# Swapping nanobody residues at a LeuA surface

The nanobody covered a largely helical patch where hydrophobic side chains lay among charged ones, bordered by a strand and a loop. This surface belonged to a cyanobacterial protein containing the allosteric (dimerisation) domain of 2-isopropylmalate synthase, LeuA. Every structure and effect described here was predicted, and none was measured.

Target sequence: MFSFGQQYFQSINYDYKASGQSLTRFQLKGFKVNYNVLQSEVQCNIGAQAMIKVSVDNQDVLEVAECAGPVSALDKALRKALVQFYPVIDSFYLTDYKVRILNGEAGTSARIRVLVESSDDHQRWSTIGVSANILEASYQAVASGIEYGLCRVVPAVALI

Starting nanobody: QVQLVETGGGLVQPGGSLRLSCTASGFPFSHGPMNWVRQAPGKGLEWLSGILSIDDITYYADSVKGRFTISRDNAKNTLYLQMNSLQPDDTAVYFCAKPAVVGGYLVLSEEKAIWGQGTQVTVSS

The target's D90 sat at the centre, hydrogen-bonded by binder S53 and I54 from CDR2, the second of three binding loops. Binder D55 formed salt bridges with target K76 and K80. In CDR1, H31 rested on target Y93, while CDR3 covered target P87 and V88. Each variant was compared with the reference, meaning the best design so far.

## L52->R, L106->F and E110->R

These swaps were predicted to be very helpful, and all entered the reference. In CDR3, L106 had touched target P87 and V88; the broader phenylalanine ring also reached D90 and S91. Binder R52 kept leucine's contacts with target V83 and D90, bringing positive charge near that aspartate. Binder position 110 made no lasting contact either way.

The pose also shifted. Binder I54 reached target I89, binder G104 gained a backbone-to-backbone hydrogen bond with target V153, and binder D55 lost both salt bridges. No single swap could be credited.

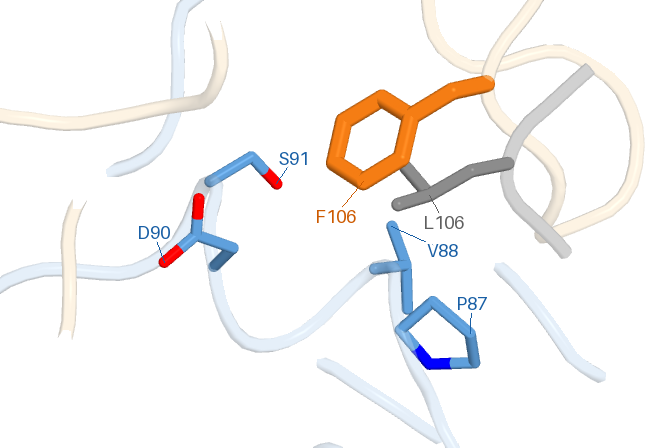
L106->F beside target P87, V88, D90 and S91, with the old side chain gray, the new one orange and target residues blue. The close-ups each come from a single predicted structure, whose polar contacts are dashed; the text goes by what most predictions agree on, which may be fewer bonds.

## R52->N and G104->E

This pair was predicted to be very harmful. The nanobody could not be placed reliably, so only the old contacts offered clues. Asparagine removed the positive charge beside target D90, while glutamate may have crowded the spot where glycine bonded to target V153.

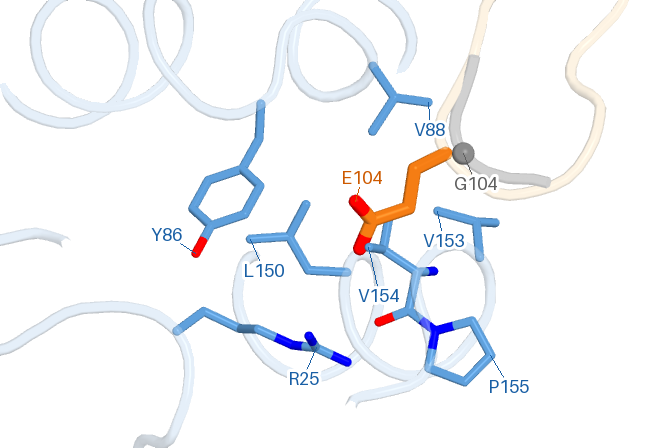
G104->E laid onto the reference pose, near target V88, V153, V154 and P155.

## S53->Q, G103->E and G104->E

The prediction for these three was also very harmful, with no dependable pose. Binder S53 had hydrogen-bonded to target D90, a fit the longer glutamine might not reproduce. Both glycines had lain by target V153, where glutamates would add bulk and restrict the loop's backbone.

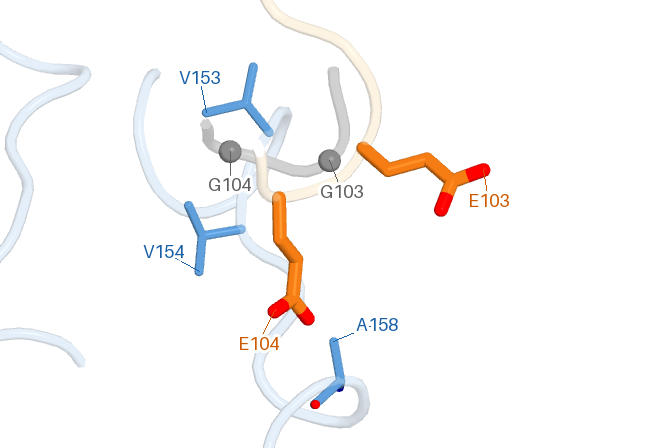
G103->E and G104->E laid onto the reference pose, near target V153, V154 and A158.

## S30->E and Y105->K

Together, these swaps were predicted to be helpful and were carried into the reference. Neither position 30 in CDR1 nor 105 in CDR3 touched the target consistently, before or after, so the contacts did not explain the gain.

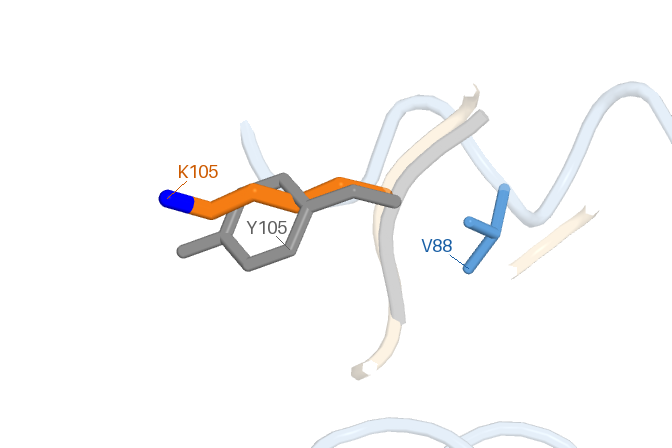
Y105->K shown with target V88.

## R52->N, G103->V and G104->V

This variant was predicted to be very harmful, and its placement was uncertain. It again removed the arginine beside target D90. Valines carry no charge, but their branched side chains may have obstructed CDR3's close approach to target V153.

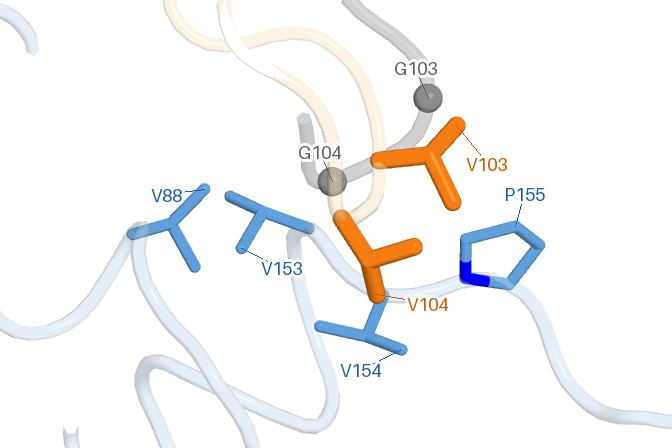
G103->V and G104->V laid onto the reference pose, near target V88, V153, V154 and P155.

## S53->K, K105->E and F106->I

A harmful effect was predicted for this trio. Binder K53 still hydrogen-bonded to target D90 and added a bond to the backbone of target F92, while binder position 105 stayed out of contact. Isoleucine, however, kept only target V88 from the ring's footprint. Binder P28 also left target Y93 and D121, and binder G32 lost its backbone bond to target D90, suggesting that CDR1 had loosened.

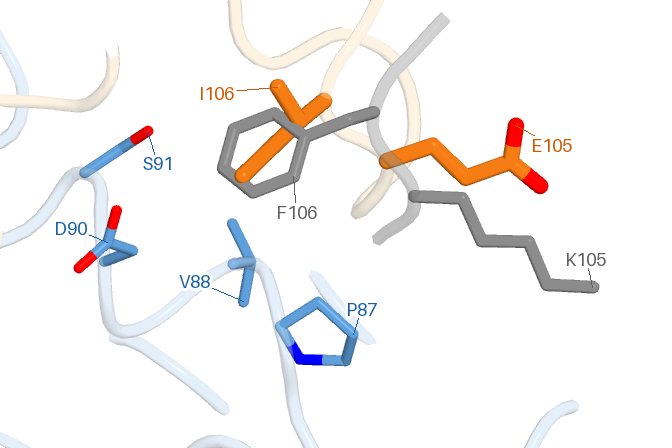
F106->I and K105->E with target P87, V88, D90 and S91.

## P28->N and R52->W

These two came out as very harmful in the prediction. Binder N28 gained a hydrogen bond to target Y93 but lacked proline's contact with D121. The bulky, neutral W52 lay on target P87 and D90 instead of V83 and D90, and binder I54 lost target I89. Binder D55 regained its salt bridges to target K76 and K80, evidently without compensating.

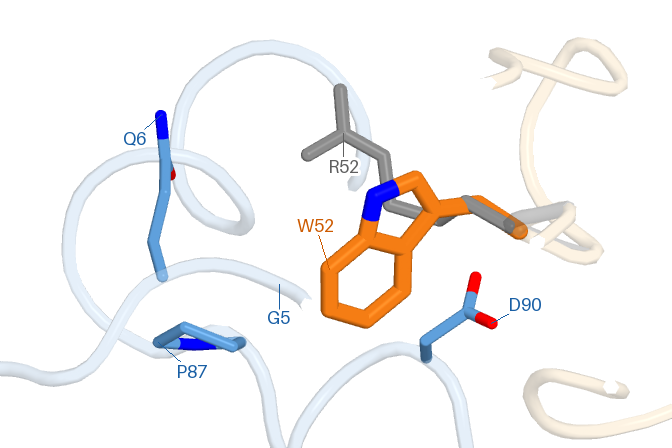
R52->W near target G5, Q6, P87 and D90, with the old binder laid onto the new pose.

## H31->L and F106->K

Making both swaps was predicted to be very harmful, and no trustworthy pose emerged. Each removed a ring, one from target Y93 and the other from the patch around target P87 and V88. A charged, flexible lysine was probably a poor cover for those nonpolar side chains.

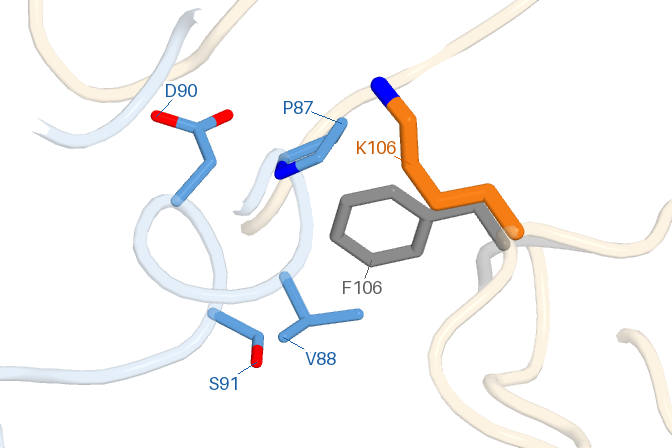
F106->K laid onto the reference pose, beside target P87, V88, D90 and S91.

## H31->M and R52->Y

Here too the predicted effect was very harmful. The new contacts were unresolved, but methionine removed the ring against target Y93, and tyrosine replaced a flexible cation with a neutral ring beside target D90. Either could have mattered.

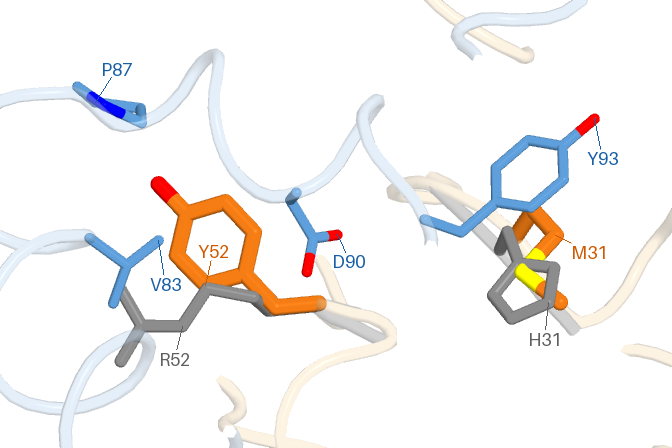
R52->Y and H31->M with target V83, P87, D90 and Y93.

## H31->M and G104->V

This combination was predicted to be very harmful. Binder M31 still rested on target Y93. Binder V104 touched target V154 and P155 but lacked glycine's backbone bond to V153, and binder K98 lost a salt bridge to target D121. The added nonpolar contact apparently could not replace these polar links.

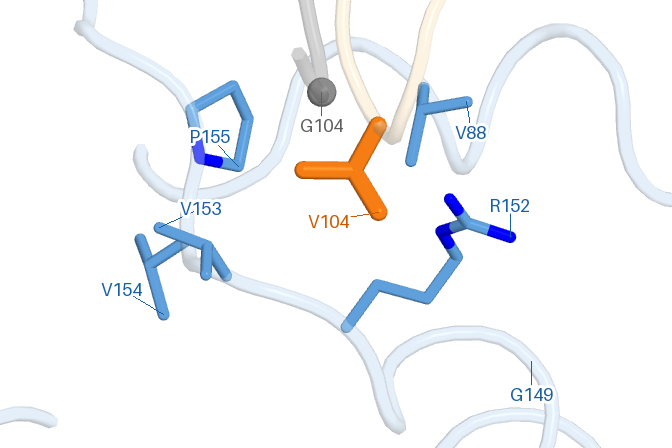
G104->V among target V88, G149, R152, V153, V154 and P155.

## I57->T and G103->R

These swaps were predicted to be harmless but brought no clear gain, so the reference stood. Binder position 57 remained off the interface, and R103 only grazed target V153 and P155, as glycine had. Position 103 therefore seemed to have room for a long side chain.

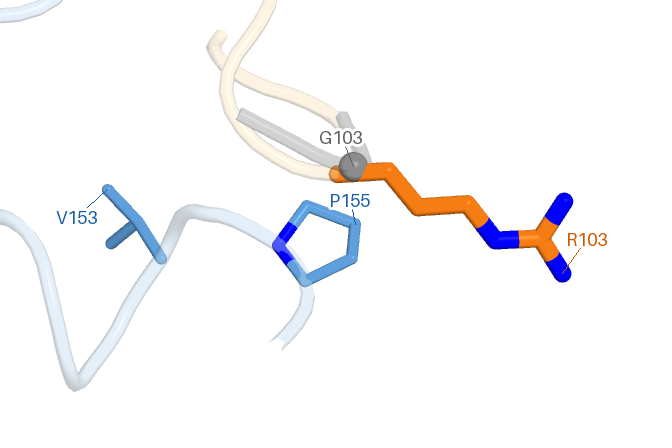
G103->R beside target V153 and P155.

## H31->R, P33->F and F106->L

The prediction marked this set as very harmful and left its pose in doubt. Compact binder P33 had sat against target D90, where phenylalanine may not have fitted. The other swaps removed the rings facing target Y93 and P87.

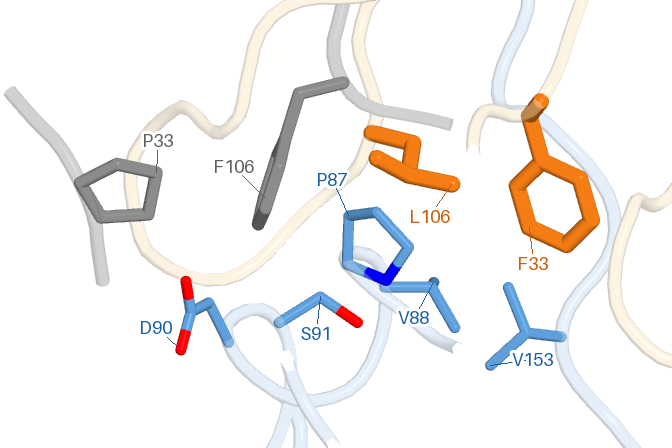
F106->L and P33->F with target P87, V88, D90, S91 and V153.

## G32->S, R52->E and S53->G

Changing these three was predicted to be very harmful, with no reliable placement. All three original residues had contacted target D90. Glutamate probably repelled it, glycine removed a hydrogen-bonding hydroxyl, and serine may have disturbed the backbone bond from binder position 32.

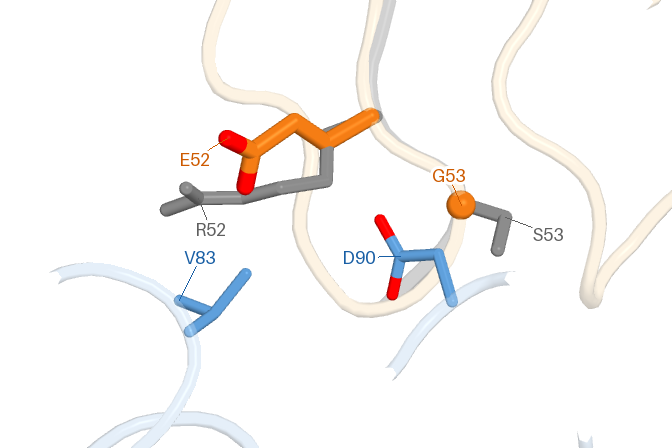
R52->E and S53->G beside target V83 and D90.

## P28->N and F106->V

A very harmful result was predicted for this pair. Binder N28 kept target Y93 but lost D121, and the short V106 merely brushed target P87, V88 and S91. Binder S53 also lost its bond to the backbone of target D90, suggesting that poorer packing at the edges had unsettled the centre.

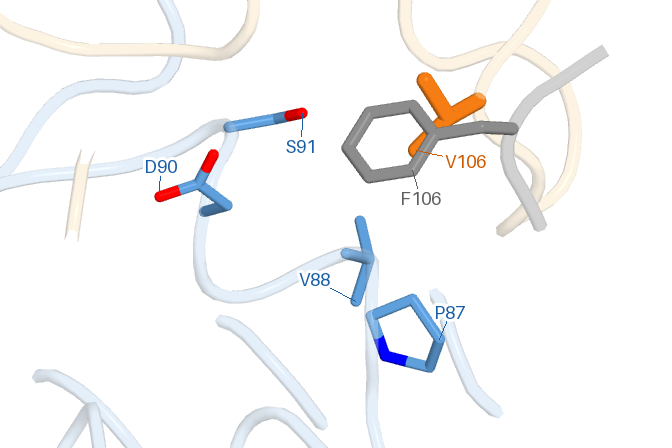
F106->V beside target P87, V88, D90 and S91.

## P33->K and F106->L

These swaps were predicted to be very harmful. Binder K33 traded proline's packing on target D90 for a backbone hydrogen bond, forming no salt bridge despite its charge. Binder L106 covered only target P87 and V88, apparently lacking the ring's reach, and binder I54 lost target I89.

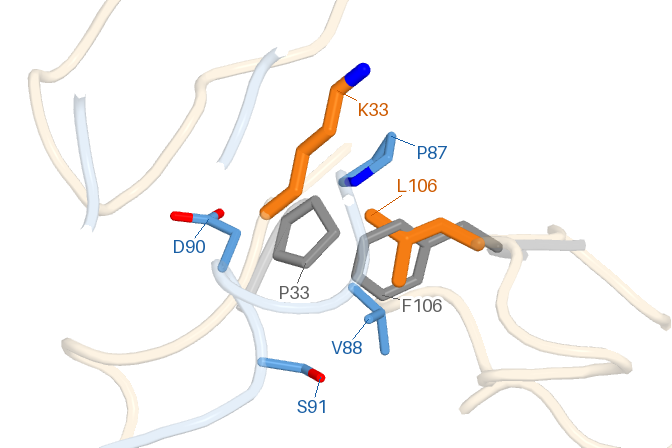
F106->L and P33->K with target P87, V88, D90 and S91.

## The best design and what the target favored

The best design carried S30->E, L52->R, Y105->K, L106->F and E110->R. It was predicted to be far better than the start, with moderate confidence in its interface.

Final nanobody: QVQLVETGGGLVQPGGSLRLSCTASGFPFEHGPMNWVRQAPGKGLEWLSGIRSIDDITYYADSVKGRFTISRDNAKNTLYLQMNSLQPDDTAVYFCAKPAVVGGKFVLSREKAIWGQGTQVTVSS

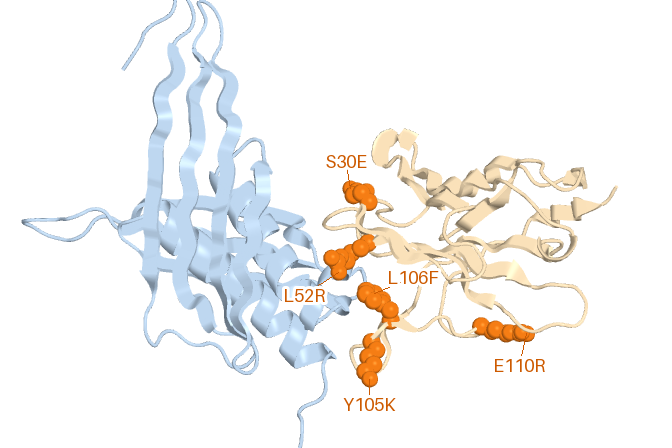
The final complex, with the target pale blue, the binder pale orange and side chains that differ from the start as orange spheres.

The predictions favored surrounding target D90 with compact binder residues G32, P33 and S53, a long, positive R52, and a hydrophobic I54 lying against the neighbouring helical surface. They favored an aromatic F106 across target P87, V88, D90 and S91, and glycine at binder position 104 for the backbone bond to target V153. Binder rings P28 and H31 covered target Y93, while binder K98 paired with target D121.

They disfavored smaller or charged replacements for binder F106, neutral or acidic replacements for R52, and added bulk at binder positions 33, 53 and 104, whereas 57 and 103 tolerated threonine and arginine. Because swaps always came in groups, each of these preferences remained an inference.